Engineer: What surface does this minibinder cover? Its target is an HTH arsR-type domain-containing protein from Methanomicrobia.

Target: MAHIEKVVKALNSETRRKILRILAEEPKTVKEVAETLRKSYSINLEYRESVFKALERLVEAELVEKHHEKGRGVVYKLKKKEIIVDLTEEEVR

Starting binder, 64 residues: LSPMAKRILADLDRWKVEIRSGELSASEAYQKNIEIQKNDFTLEEFRAVDAKIRQVIAVIRANQ

Structure prediction before any mutation:
């Protein structure tokens, strides 16, 4: 279970929410996420490092997971499509 | 572990030191981590490399 504060902070970004929508369609590399943000959302992040930082924040919040695919490298995949907030424990599952 | 994975793991350890000393910038360190993602790793190698990538990110954030 992820800490509620970490999940809330991860979701408090329009760009990170759009990344989640992108990954809901299919798993993607950093490069592919950056390309989709540019083409589909008119978001041109100056460096892939900004996309990488956003993806890693989503991984830390346990909303996204990383896999390795031979010949493709590191691929990010949506880990869950919905979250449940436990108000008594202040946890997200 | 392959020679390539051993070299990458050593690089990641060194980069944590260089970030703390100021010899390596946050931007340079992020770019290096992204380039590592392109390599073909076994599952064991990927897990070890990913753990150190997370350590590098933590060092970057602590140094800001």
């Amino acid at each position: 279970m992820a800490h509620i504060e970490k999940v809330v902070k991860a979701l408090n970004s329009e760009t990170r929410r759009k990344i989640l929508r992108i990954l809901a369609e299919e798993p993607k590399t950093v490069k592919e996420v950056a390309e989709t943000l540019r083409k589909s959302y008119s978001i041109n992040l100056e460096y892939r490092e900004s996309v990488f930082k956003a993806l890693e924040r989503l991984v830390e919040a346990e909303l996204v997971e990383k896999h390795h695919e031979k010949g493709r490298g590191v691929v990010y995949k949506l880990k869950k499509k919905e979250i449940i907030v436990d108000l008594t424990e202040e946890e997200v599952r | 572990l392959s020679p390539m994975a051993k070299r990458i793991l050593a690089d990641l350890d060194r980069w944590k030191v260089e970030i703390r000393s100021g010899e390596l910038s946050a931007s340079e360190a992020y770019q290096k981590n992204i380039e590592i993602q392109k390599n073909d790793f076994t599952l064991e190698e990927f897990r070890a490399v990913d753990a150190k990538i997370r350590q590098v990110i933590a060092v970057i954030r602590a140094n800001q």

Analyst: It covers a helical face from R48 to E60, including the aromatic F52, and two strands joined by a turn, from K66 to Y76. The binder meets them with helices 2 and 3 and the connecting loop. All structures and binding effects here are computed, and none is measured.

Engineer: Binder S27, in helix 2, hydrogen-bonds to target E49. What is expected of S27D?

Analyst: Binding is likely much impaired relative to the start. Aspartate only grazes E49, and the hydrogen bond is gone, probably because the two negative charges repel.

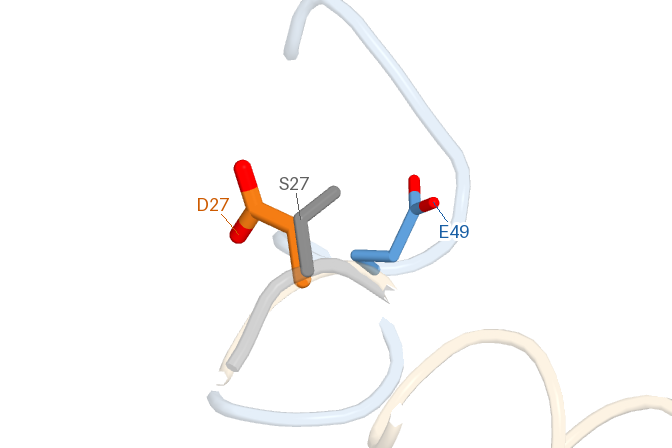
S27D beside target E49, with the old side chain gray, the new one orange and target residues blue. Dashes in these pictures mark polar contacts in a single prediction; some don't hold up in repeat predictions, and the text doesn't count them.

Engineer: How does I57Q alter the interaction? That helix 3 isoleucine rests against target F52 and E56.

Analyst: The predicted interaction is greatly diminished. Glutamine touches both residues and even hydrogen-bonds to E56, but that apparently cannot replace a nonpolar surface beside the F52 ring.

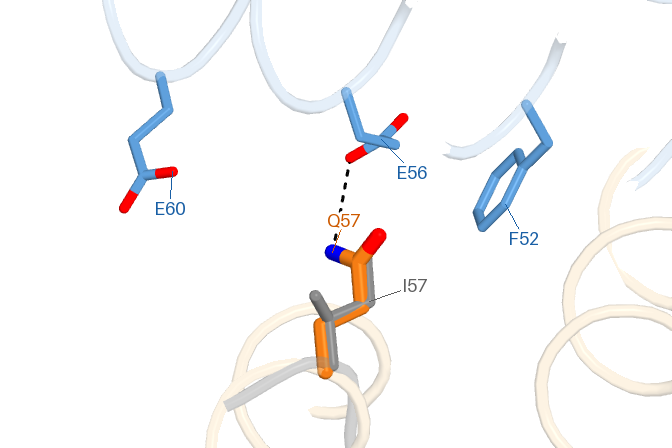
I57Q with target F52, E56 and E60.

Engineer: Would S27H/I34Y/K38I cost binding? In helix 2, S27 bonds to target E49, I34 lies against R48, E49 and F52, and K38 sits near the similarly charged R48.

Analyst: Yes, a large loss is predicted, and the binder has no reliable placement. Tyrosine may crowd the space isoleucine fills, but no single change can be blamed.

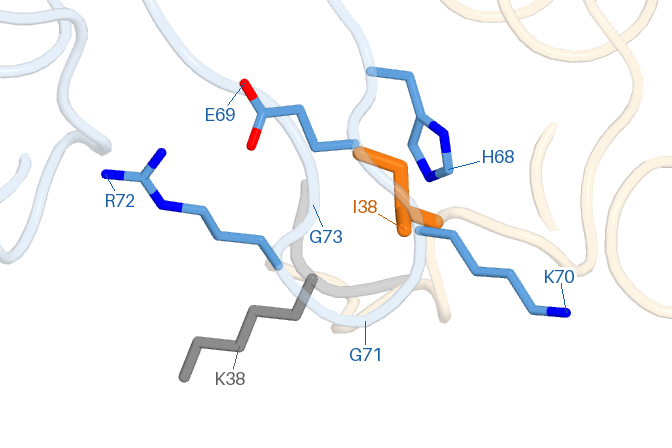
K38I, overlaid on the earlier pose, with target H68 through G73.

Engineer: Binder Q37, in helix 2, touches target F52 and V74, shares a backbone hydrogen bond with V74 and also bonds to Y76. What is the outlook for Q37F?

Analyst: Binding is likely far weaker, with no dependable bound arrangement. Phenylalanine lacks glutamine's hydrogen-bonding amide, and its bulk may disturb the backbone pairing.

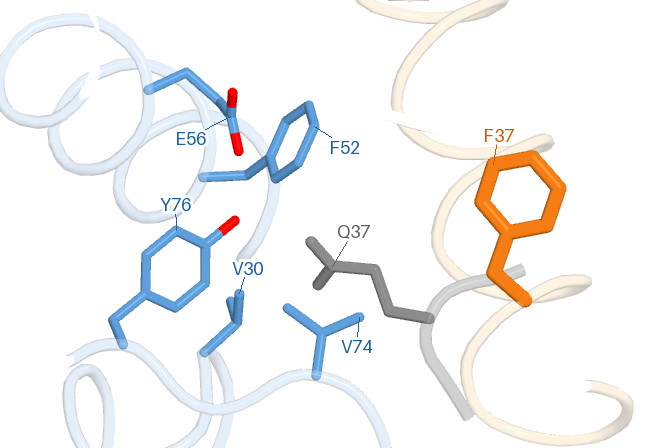
Q37F, overlaid on the earlier pose, with target F52, V74 and Y76.

Engineer: What does N39Y do? This loop residue has a backbone hydrogen bond with target H68.

Analyst: It leaves the predicted interaction about the same, so the starting design remains the current lead. The backbone bond survives, and binder D50 gains packing against target K66. A contact made through the backbone plausibly leaves some freedom for the side chain.

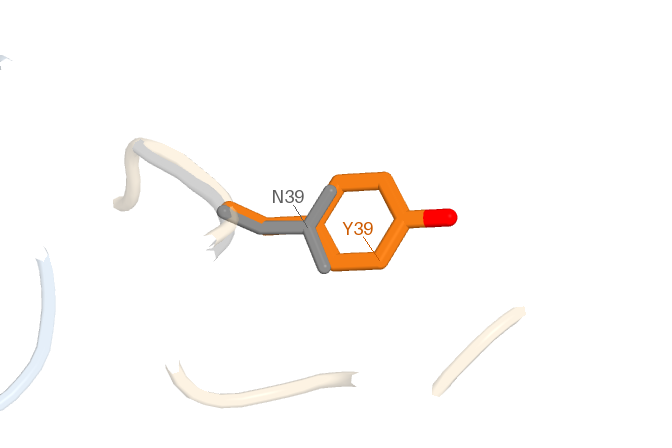
N39Y, with no target residue close enough to draw.

Engineer: True or false: S27R/Q37F/F46S loses binding. S27 bonds to target E49, Q37 to V74 and Y76, and F46, in helix 3, lies across K66, H67, H68 and V74.

Analyst: True, the computed loss is large, and where the binder sits becomes uncertain. Serine would cover much less of the strands, but Q37F alone is already very damaging, so the other effects are unresolved.

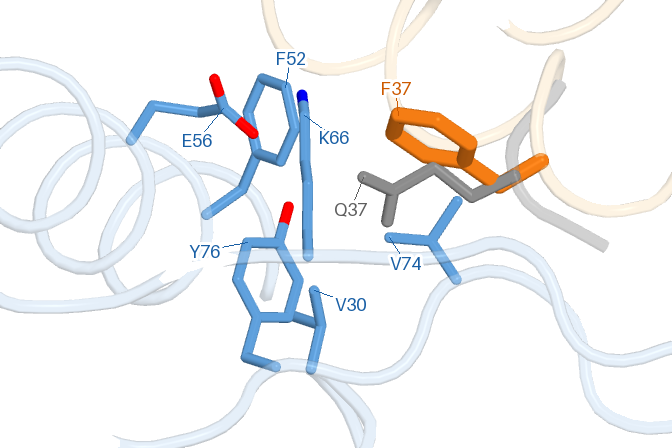
Q37F with target F52, K66, V74 and Y76.

Engineer: How does D50Q/I57F/R61A compare? In helix 3, D50 forms a salt bridge with target K66, I57 touches F52 and E56, and R61 pairs with E60 while lying near R57.

Analyst: Binding is likely much impaired, and no trustworthy complex emerges. Removing the salt bridges could matter, as could crowding beside F52, but this candidate cannot separate them.

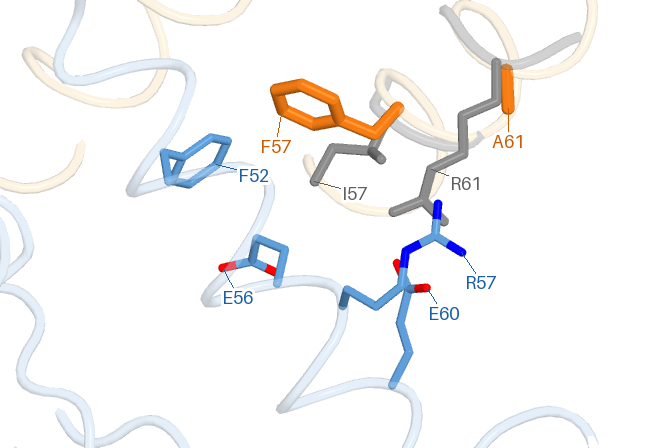
I57F/R61A, overlaid on the earlier pose, with target F52, E56, R57 and E60.

Engineer: Binder F41, in the loop, leans on target H68 and makes a backbone hydrogen bond to it. How does F41N affect the interaction?

Analyst: The modelled interaction is sharply diminished, and the binder's position is unclear. Asparagine could offer the same backbone bond, which suggests the ring matters, either by covering H68 or by shaping the loop.

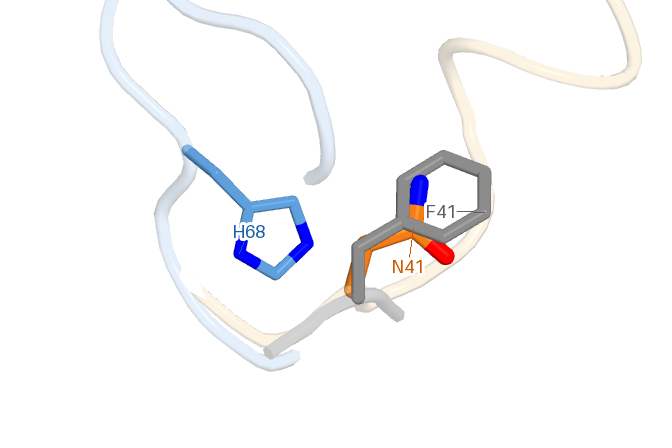
F41N, overlaid on the earlier pose, with target H68.

Engineer: Would A51R sacrifice any binding? That helix 3 alanine has no consistent contact with the target.

Analyst: No, binding is expected to stay about level, and the change is not kept. Arginine finds no lasting partner either, which probably explains the tolerance.

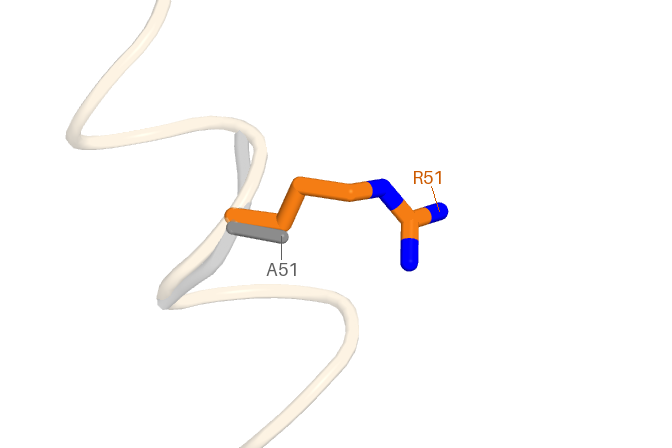
A51R, with no target residue near enough to show.

Engineer: Binder Q31, in helix 2, only brushes target E49. What is expected of Q31N?

Analyst: Binding is likely improved, and this candidate becomes the current lead. Asparagine hydrogen-bonds to target R48 and E49, while binder E35 gains a salt bridge with R48. The same amide on a shorter side chain seems to fit this charged pair better.

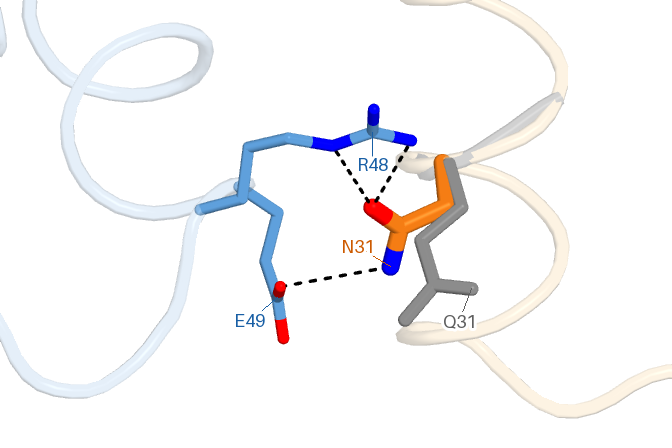
Q31N with target R48 and E49.

Engineer: With N31 in place, how does K38L alter things? The lysine, late in helix 2, sits near the positive charge of target R48.

Analyst: The predicted interaction is greatly diminished, with no convincing placement. Removing a repulsion might seem helpful, so the contacts don't explain this. The earlier candidate containing K38I also fares badly, though with other changes. Perhaps a nonpolar side chain is poorly suited to these polar surroundings.

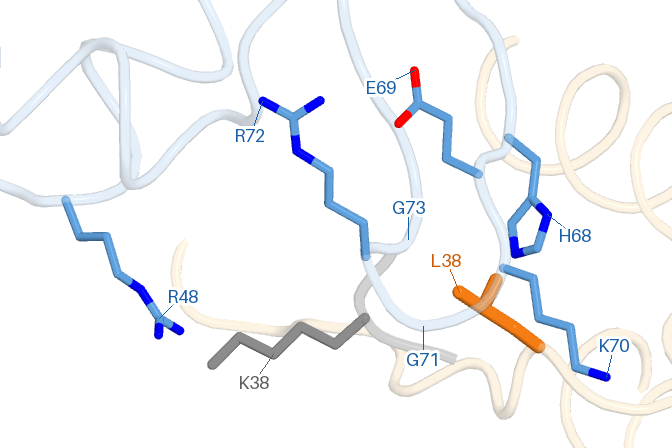
K38L, overlaid on the earlier pose, with target R48 and H68 through G73.

Engineer: Does P3A/W15Y/L43E cost binding? P3 and W15 are in helix 1, L43 is in helix 3, and none holds a contact with the target.

Analyst: No, it gains predicted binding, and all three changes join the current lead. The new residues also stay off the target, but binder Q37 gains a hydrogen bond to target K66, and D50 settles against that lysine. The effect may be indirect, through the binder's fold, and cannot be assigned to one change.

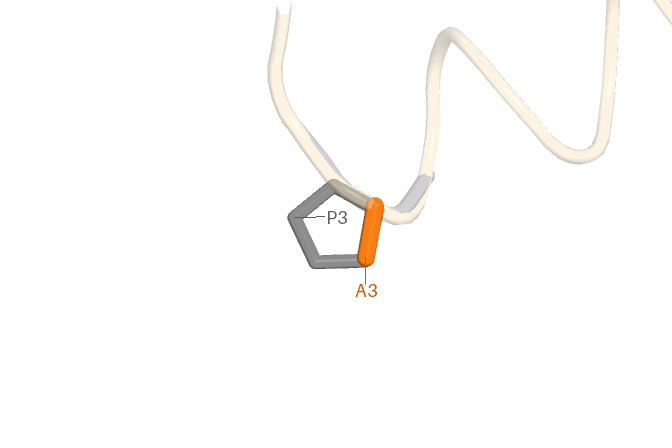
P3A, with no target residue within drawing range.

Engineer: Binder M4, in helix 1, has no regular target partner. How does M4K compare with the current lead?

Analyst: Binding is likely comparable, so methionine stays. Lysine does not engage the target either. The newly gained contacts with target K66 disappear at no evident cost, which cautions against crediting them for the previous gain.

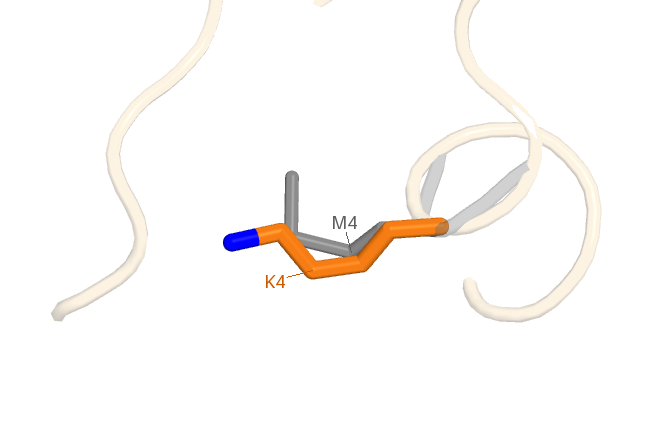
M4K, with no target residue close enough to draw.

Engineer: What does N39D do to the interaction? Here again is the loop asparagine whose backbone bonds to target H68.

Analyst: The computed interaction is much diminished. That bond persists, but binder N31 loses its hydrogen bonds to target R48 and E49, and Q37 loses its bond to K66. Since tyrosine is tolerated here, the negative charge is a likelier cause than the loss of asparagine.

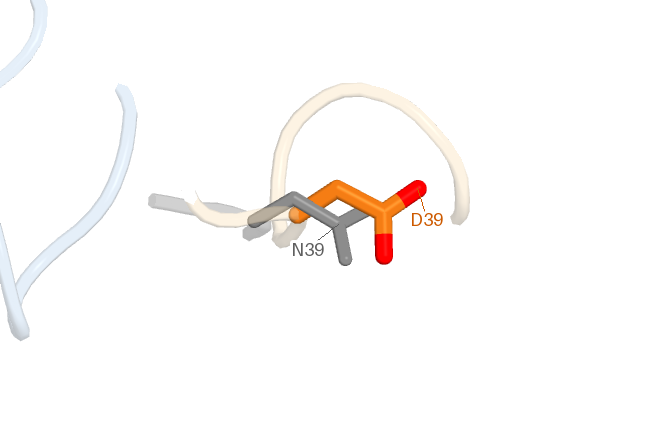
N39D, with no target residue near enough to show.

Engineer: True or false: D40Y gives up binding. This loop aspartate touches target K70 and hydrogen-bonds to the backbone of G71.

Analyst: True, predicted binding falls steeply, and the bound geometry is uncertain. A small acidic group probably suits this turn, accepting a backbone hydrogen bond beside a lysine in a way bulky tyrosine cannot.

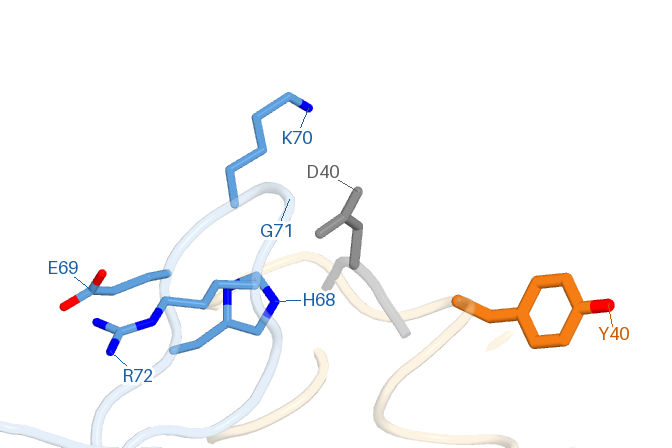
D40Y, overlaid on the earlier pose, with target H68 through R72.

Engineer: Binder N33, in helix 2, rests on target F52. What is the expectation for N33L?

Analyst: Binding is likely improved, and L33 enters the current lead. Leucine touches the same F52, with no new partners. A nonpolar side chain presumably matches the ring better, and leucine also favors a helix more than asparagine does.

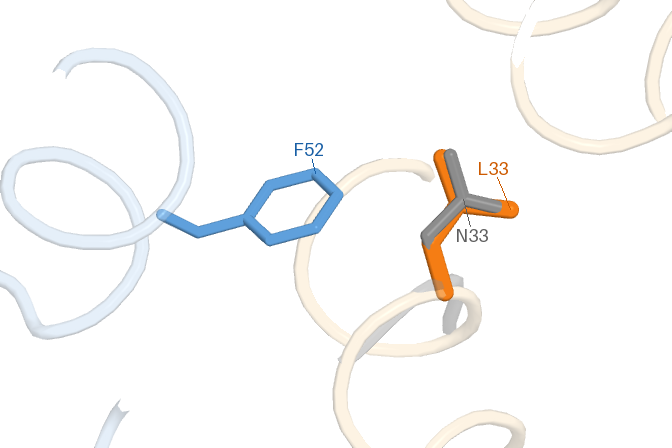
N33L with target F52.

Engineer: How does Q37L alter the interaction? Binder Q37 now hydrogen-bonds to target K66 and Y76, and both touches V74 and pairs with its backbone.

Analyst: The predicted interaction is diminished, so glutamine stays. Leucine keeps the backbone bond and lies against F52 and V74, but the bonds to K66 and Y76 vanish, as does binder D50's packing against K66. Together with Q37F, this suggests that nonpolar contact cannot replace the amide here.

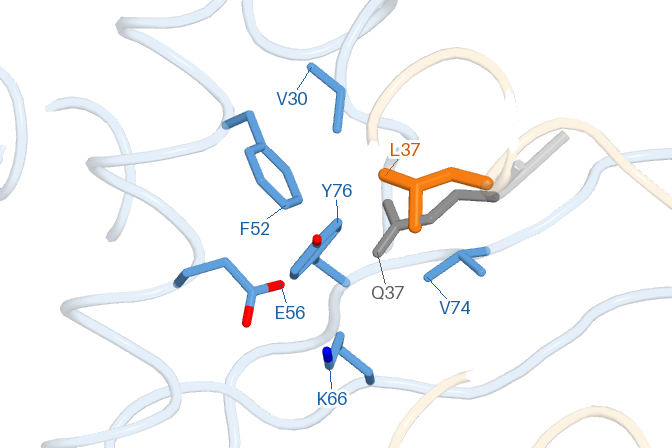
Q37L with target F52, K66, V74 and Y76.

Engineer: Which design comes out best overall?

Analyst: The one carrying P3A/W15Y/Q31N/N33L/L43E. Its predicted binding is far better than the start's, and its interface is modelled with confidence.

Final binder: LSAMAKRILADLDRYKVEIRSGELSASEAYNKLIEIQKNDFTEEEFRAVDAKIRQVIAVIRANQ

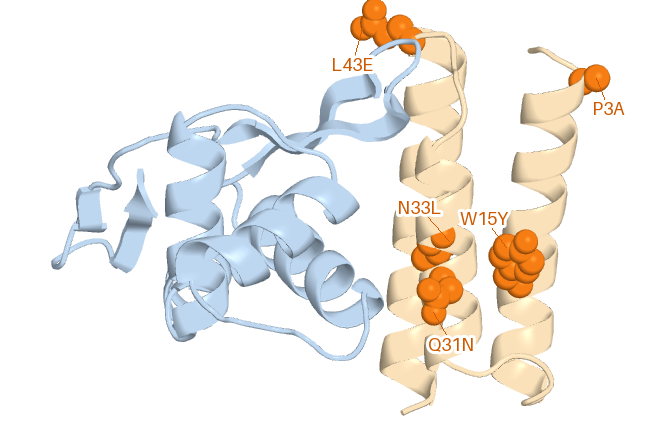
The final complex, with the target pale blue, the binder pale orange and side chains that differ from the start as orange spheres.

Engineer: What does this target want from a binder?

Analyst: Around target F52, the predictions favor nonpolar side chains at binder L33 and I57, alongside Y30 and I34, whose separate contributions are untested. At target R48 and E49, they favor short, neutral hydrogen-bonding residues, S27 and N31, with E35 supplying a salt bridge.

Along the target's strands and turn, they favor binder Q37's amide, F41's ring against H68 and the small, acidic D40 beside K70 and G71. Binder F46 covers the strands, while D50 and R61 pair with target K66 and E60, though the evidence for those three comes only from combined changes.

The predictions argue against aspartate at binder positions 27 and 39, nonpolar replacements at 37 and 38, a bulky ring at 40, and polar amides at 41 and 57. They favor matching each patch's chemistry, since an added hydrogen bond or a removed repulsion can still accompany weaker predicted binding.